# Substitutions in a helical minibinder against a putative gamma-glutamylcyclotransferase

Target, a putative gamma-glutamylcyclotransferase from Cellvibrionales: MQAIFLYGSLMDTEIRRHVFADTVSPGQVRPAVARDHRTLTYPGETFPILVPQPGGLVQGEVLLSPNSEALARMAFYEGDEYGMAALNIELENGQQLTAHYNQASNEELPVTEPWCFHQWQRSERDTLVEMCRQYMHRCWGKMSVLEADAVWQELQSLRA

Starting binder, 63 residues: SEEYRRKVAALRDFLYNSGLSPARKVELVDQLHEQVRAALGKNSPLAKELVGLYRIFKAQADQ

A model of the two together, with the target as the first chain:
């Protein structure tokens, strides 16, 4: 049984709908807090990385008990199944549990800006929702990950 | 990721100095990309660099 900590775009219900389709039910996702962490904007991008920070707090979500297809879809969207790390999270009822999250390489982290989910929802969300819709529709189950990443980069270039 | 950085640089140099067909070059890029993507993510600079090499050699293969 696996738990995945969500701290970025996968907290958005429309992004989840396009990425997971019907493999994740609403009841599998719950509010969760990661203490002693913060989110920073990935350099040059609009999505976050999760980094340790004493005294910090990340209000995120946890995906509980994803099946194998949900995990494969998430890895296809995020690209980093083997880069997952563990952390302790706290549920609304105070329960502690261990969850996994996609860990960015710390060797390449320059100083960058804090990432705010609410601000991202105002300014970046609609573009990413459409990118995710097209990406998953065109690529999932239809091509190699190399070919799919080329499509993703094509879609990203339309934002510039 | 320092190891992946060296591997990507070595592959790039090999491909540009190689007489292999463009299609074979794409296959080699695909093999390393799969490893780098899984380890560092599709948005990592190294994964993006490999997609760039793919585009170059795929275009040549399609000629």

The site combines a helical face of the target, bearing V145, L146, D149, A150, W152 and Q153, with the stretch from A75 to G83 and neighbouring loops. The binder meets it mainly through helix 2, helix 3 and the loop between them. All structures and outcomes here are computed, so experiments might show different effects on binding.

## Round 1: R37→Q/A38→V

This pair in helix 2 is predicted to impair binding severely, and no reliable complex emerges. In the starting binder, R37 forms a salt bridge with target D149 and hydrogen bonds to Y135 and the backbone of A75 and F76, while A38 rests against target Y82. Glutamine lacks arginine's charge and reach, and valine adds bulk, so either could be responsible.

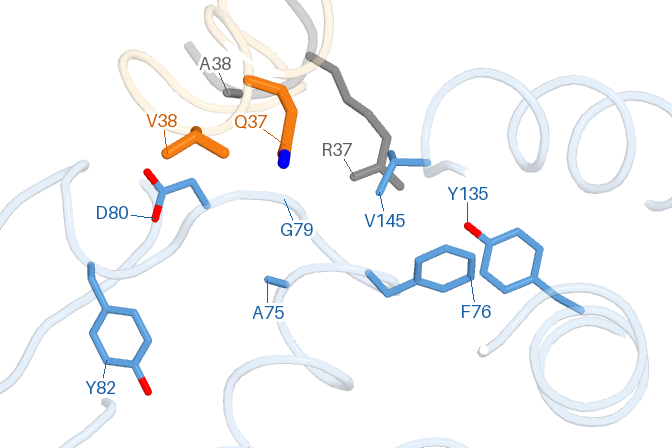
R37→Q/A38→V near target A75, F76, Y82 and Y135, with old side chains gray, new ones orange and target residues blue. The close-ups each come from a single predicted structure, whose polar contacts are dashed; the discussion ignores those that don't recur across predictions.

## Round 2: E2→Y/I56→K

The modelled interaction gets stronger, and this variant becomes the current lead. E2, in helix 1, only grazes target E107, and I56, in helix 3, has no lasting target contact. Neither replacement makes a steady contact, so the interface does not explain the gain or show which substitution supplies it.

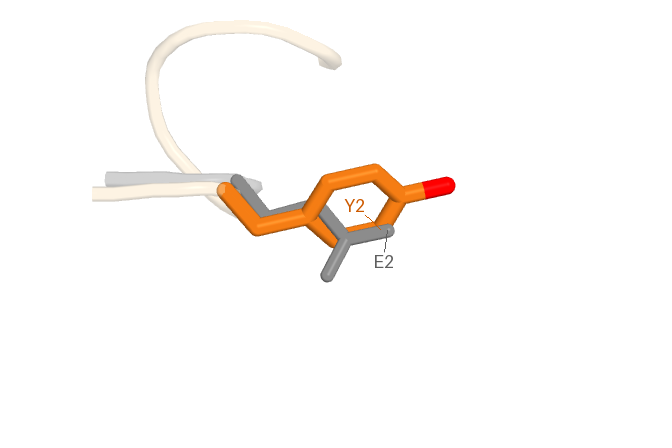
E2→Y, with no target residue close enough to draw.

## Round 3: A47→S

Predicted binding is essentially unchanged, and the lead stays. A47, in helix 3, makes no steady contact, and serine just brushes target D149. A small hydroxyl group seems tolerable at this margin of the interface.

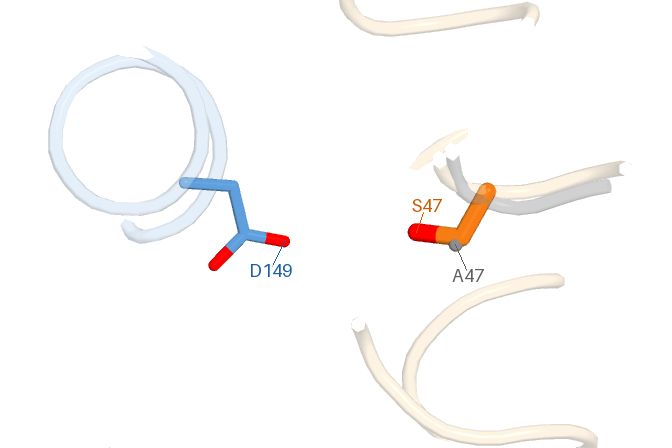
A47→S beside target D149.

## Round 4: L40→R/K48→A

The variant is predicted to bind worse and is set aside. At the end of helix 2, L40 scarcely reaches target D80, whereas arginine lies against S105 and pairs with E107. In helix 3, alanine gives up K48's salt bridge to target E45. The new ion pair may not repay the old one, although the two effects cannot be separated.

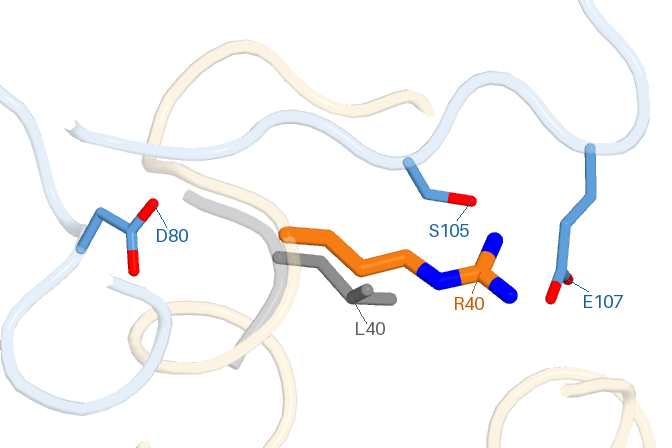
L40→R with target D80, S105 and E107.

## Round 5: V51→T

Predicted binding weakens sharply, leaving no dependable pose. In the lead, V51 of helix 3 sits against target A150 and Q153. Threonine has nearly the same shape but replaces a methyl with a hydroxyl, which suggests that this contact needs a fully nonpolar surface.

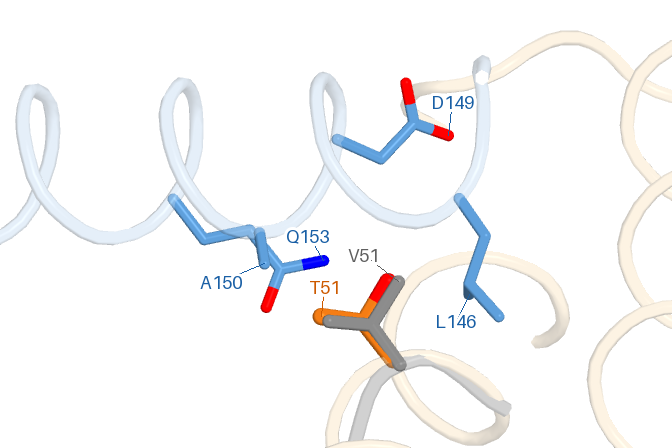
V51→T laid onto the lead's pose, near target L146, D149, A150 and Q153.

## Round 6: A38→I

The modelled interaction gets much weaker, and the binder has no convincing placement. Besides touching target Y82, A38 makes backbone hydrogen bonds with E81 and Y82. Isoleucine branches at the beta carbon, as does the valine of round 1, and may obstruct this close approach of main chains.

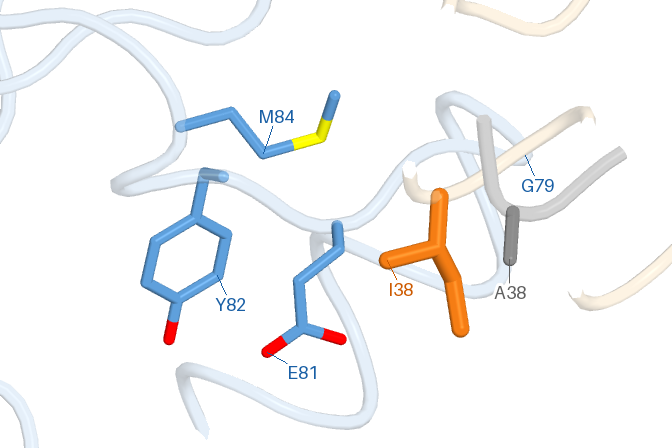
A38→I near target G79, E81, Y82 and M84.

## Round 7: A38→Q/A39→L

Together these leave predicted binding about level, and neither is kept. Q38 retains alanine's contacts and extends the backbone hydrogen bonding to target G79 and G83. L39, like A39, only skims the target loop. Position 38 can therefore hold a larger residue, perhaps because glutamine is unbranched near the backbone.

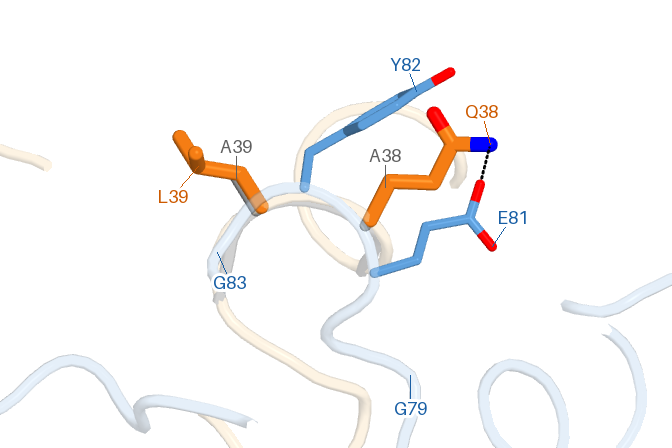
A38→Q/A39→L beside target G79, E81, Y82 and G83.

## Round 8: V51→A

This substitution is predicted to impair binding greatly, with no trustworthy complex. Alanine is nonpolar but lacks the methyl groups that valine sets against target A150 and Q153. Taken with round 5, this implies that both volume and hydrophobicity matter.

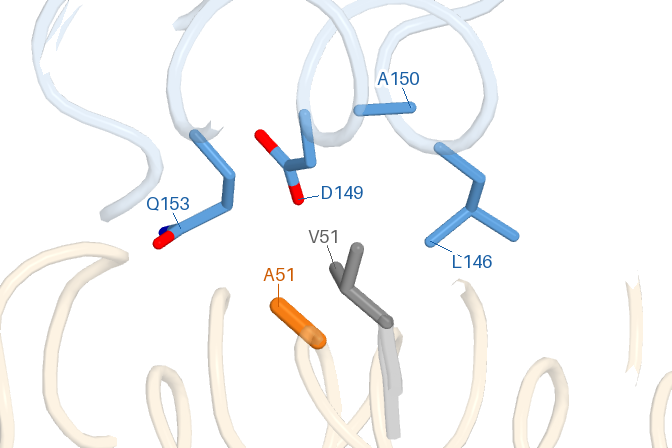
V51→A near target L146, D149, A150 and Q153.

## Round 9: R37→L

The binder is predicted to bind far worse and loses its defined pose. Leucine might mimic the arginine stem against target G79 and V145, but it cannot pair with D149 or donate side-chain hydrogen bonds to A75, F76 and Y135. With R37 changed alone, this polar network appears central to recognition.

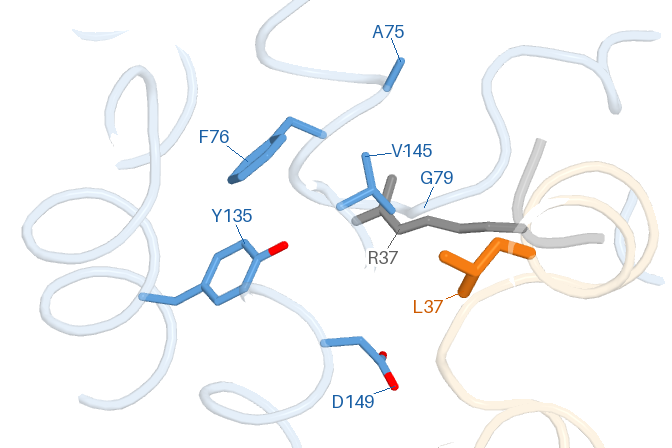
R37→L among target A75, F76, G79, Y135, V145 and D149.

## Round 10: F14→D

The modelled interaction gets much stronger, and D14 joins the lead. Neither residue at this helix 1 position holds a target contact. Binder V51 regains its packing against target D149, but it does so in rounds 3, 4 and 7 without benefit. The contacts leave the gain unexplained; an effect on the binder's own fold or charge is possible.

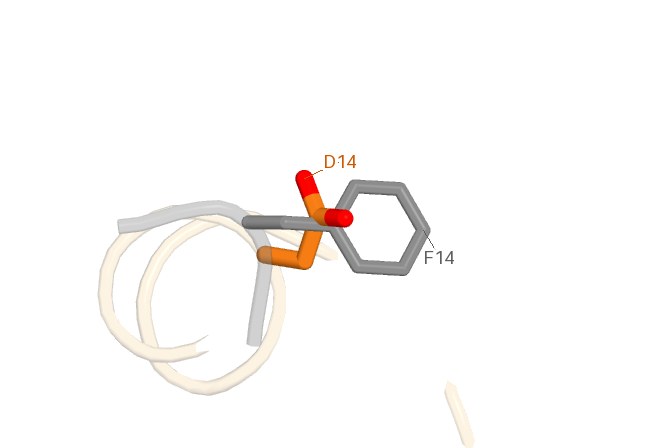
F14→D, with no target residue within drawing range.

## Round 11: L40→R

On the current lead, arginine alone is predicted to weaken binding drastically, and no credible pose remains. The leucine it replaces only lightly touches target D80 and S105, so lost contacts hardly account for this. Arginine may contribute to the decline in round 4 as well, though that lead was different.

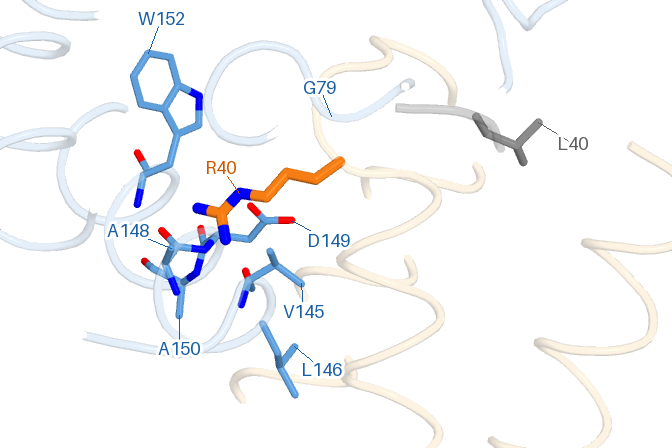
L40→R laid onto the lead's pose, with target residues including G79, V145, D149 and W152.

## Round 12: L11→F

Phenylalanine is predicted to improve binding and is carried forward. Like leucine, it sits in helix 1 without steady target contact. Elsewhere, binder K42 gains a backbone hydrogen bond with target E78. The larger ring may adjust the binder's internal packing and thereby the seating of its loop.

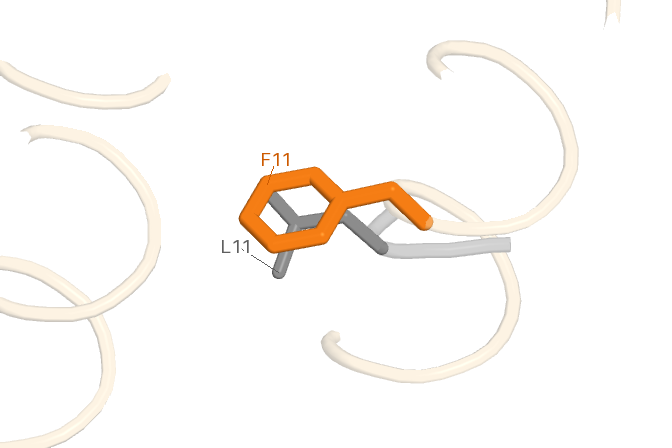
L11→F, with no target residue near enough to show.

## Round 13: A39→Y

The modelled interaction holds roughly steady, so the lead is retained. Alanine makes glancing contact with target D80 and G83, while tyrosine lies against Y82. As in round 7, position 39 accepts bulk without evident reward.

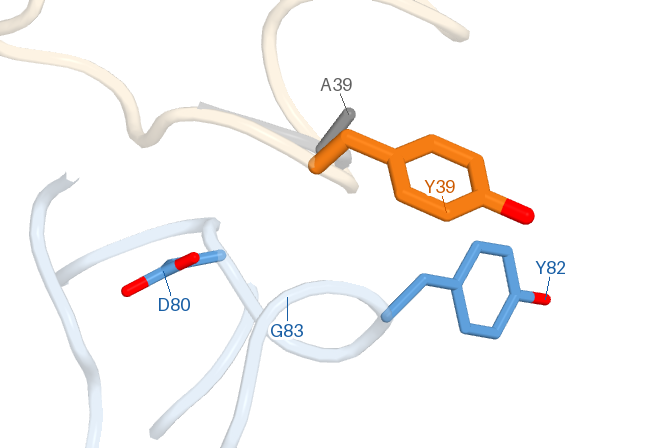
A39→Y beside target D80, Y82 and G83.

## Round 14: D30→L

This helix 2 variant is predicted to bind much worse. Both aspartate and leucine contact target L146, which might seem to favor leucine. However, binder H33 loses its packing against target D149, and binder A38 and K42 lose backbone hydrogen bonds to target E81 and E78, respectively. The larger, nonpolar residue may shift how the helix sits.

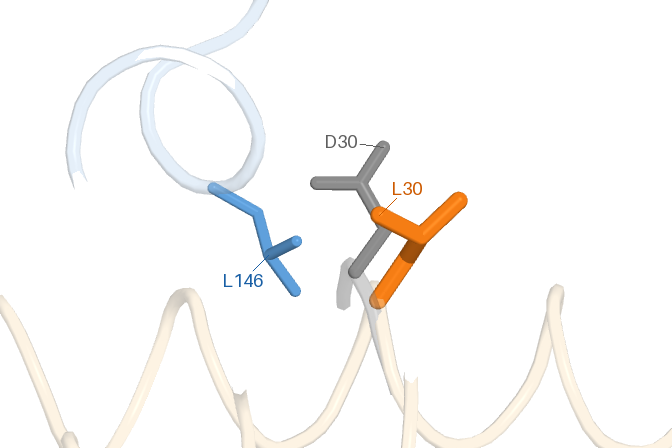
D30→L against target L146.

## Round 15: L40→M

Methionine makes little difference to predicted binding and is not adopted. It has the same faint contacts as leucine, with target D80, A104 and S105. An uncharged side chain of similar size appears to serve equally well.

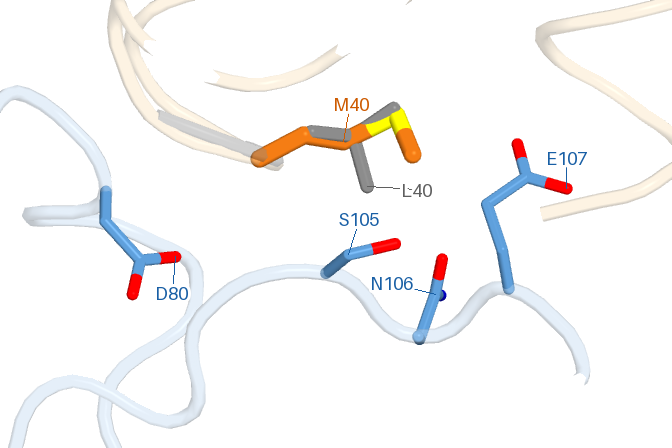
L40→M near target D80, S105, N106 and E107.

## Round 16: K42→N

The modelled interaction gets far weaker, with no well-defined complex. From the binder's loop, K42 hydrogen bonds to the backbone of target Y77 and E78 and lies against Y77, D149 and W152. Asparagine is probably too short to span these contacts, and it lacks a positive charge to complement the acidic surroundings.

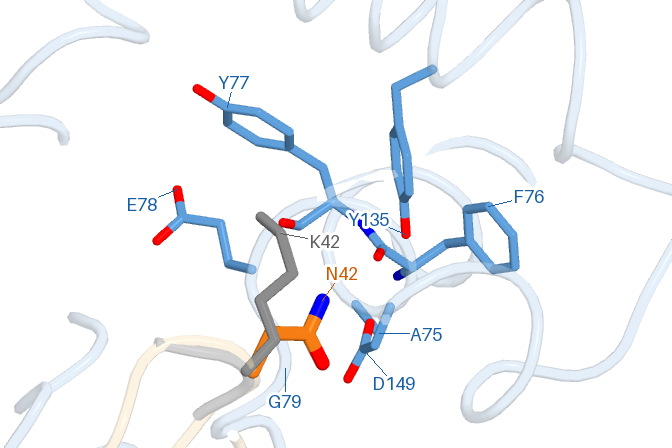
K42→N laid onto the lead's pose, near target Y77, E78, Y135 and D149.

## Round 17: A38→R/K48→A

This pair is predicted to impair binding heavily. R38 forms a salt bridge with target E81, but alanine's backbone hydrogen bonds to D80, E81 and Y82 and its packing there disappear. A48 again forfeits the bridge to target E45. Either loss could matter, and as in round 4, a new ion pair does not rescue the variant.

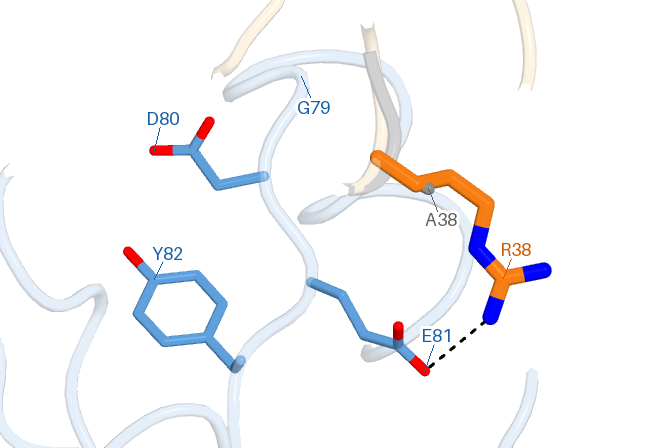
A38→R beside target G79, D80, E81 and Y82.

## Round 18: D30→F/L40→F

Predicted binding falls steeply, and the lead stands. F30 adds target S144 to aspartate's contact with L146, and F40 presses against target S105, which leucine only brushes. The added contacts do not explain the decline. Round 14 makes a bulky nonpolar residue at position 30 suspect, but F40 is not tested alone.

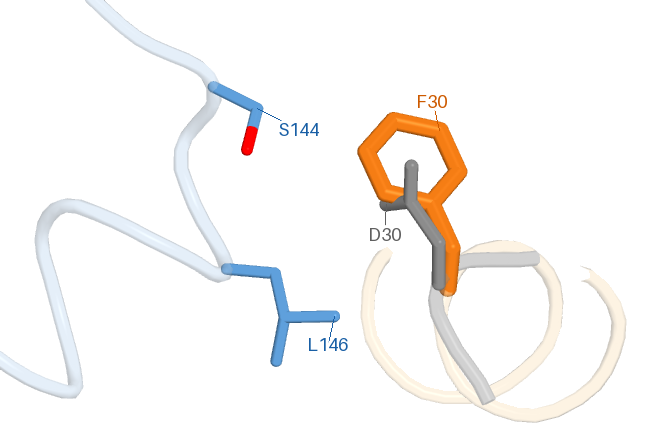
D30→F against target S144 and L146.

## What this target wants from a binder

The best design is the round 12 lead, which carries E2→Y/L11→F/F14→D/I56→K and is predicted to bind far better than the starting binder.

Final sequence: SYEYRRKVAAFRDDLYNSGLSPARKVELVDQLHEQVRAALGKNSPLAKELVGLYRKFKAQADQ

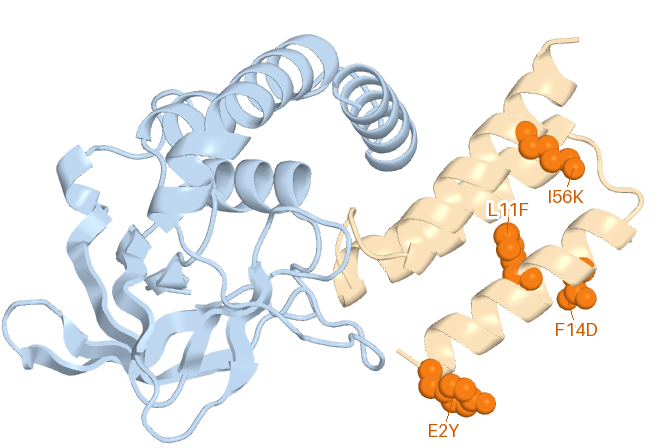
The final complex, with the target pale blue, the binder pale orange and side chains that differ from the start as orange spheres.

The predictions favor keeping the central contacts. Binder position 37 calls for arginine, reaching target D149, Y135 and the A75–F76 backbone. Position 42 suits a long, positive lysine beside target Y77 and W152, and position 51 a nonpolar residue of valine's size against target A150 and Q153. Alanine at 38 lets the main chain bond to the target's D80–Y82 loop, and aspartate is preferred at 30.

Binder H33 and Y54 also contact the target helix, and S1, Y2 and R5 reach target E107 and E108 in the final model, but their individual contributions are untested. K48's bridge to target E45 seems worth preserving, although it is only removed alongside other substitutions.

The predictions disfavor bulky hydrophobic residues at 30, beta branching at 38, arginine at 40, and a smaller or more polar residue at 51. Position 39 tolerates larger side chains, 40 accepts methionine and 47 serine. The predicted gains all come from substitutions with little or no direct target contact, so the most promising course is to preserve the interface and vary the scaffold behind it.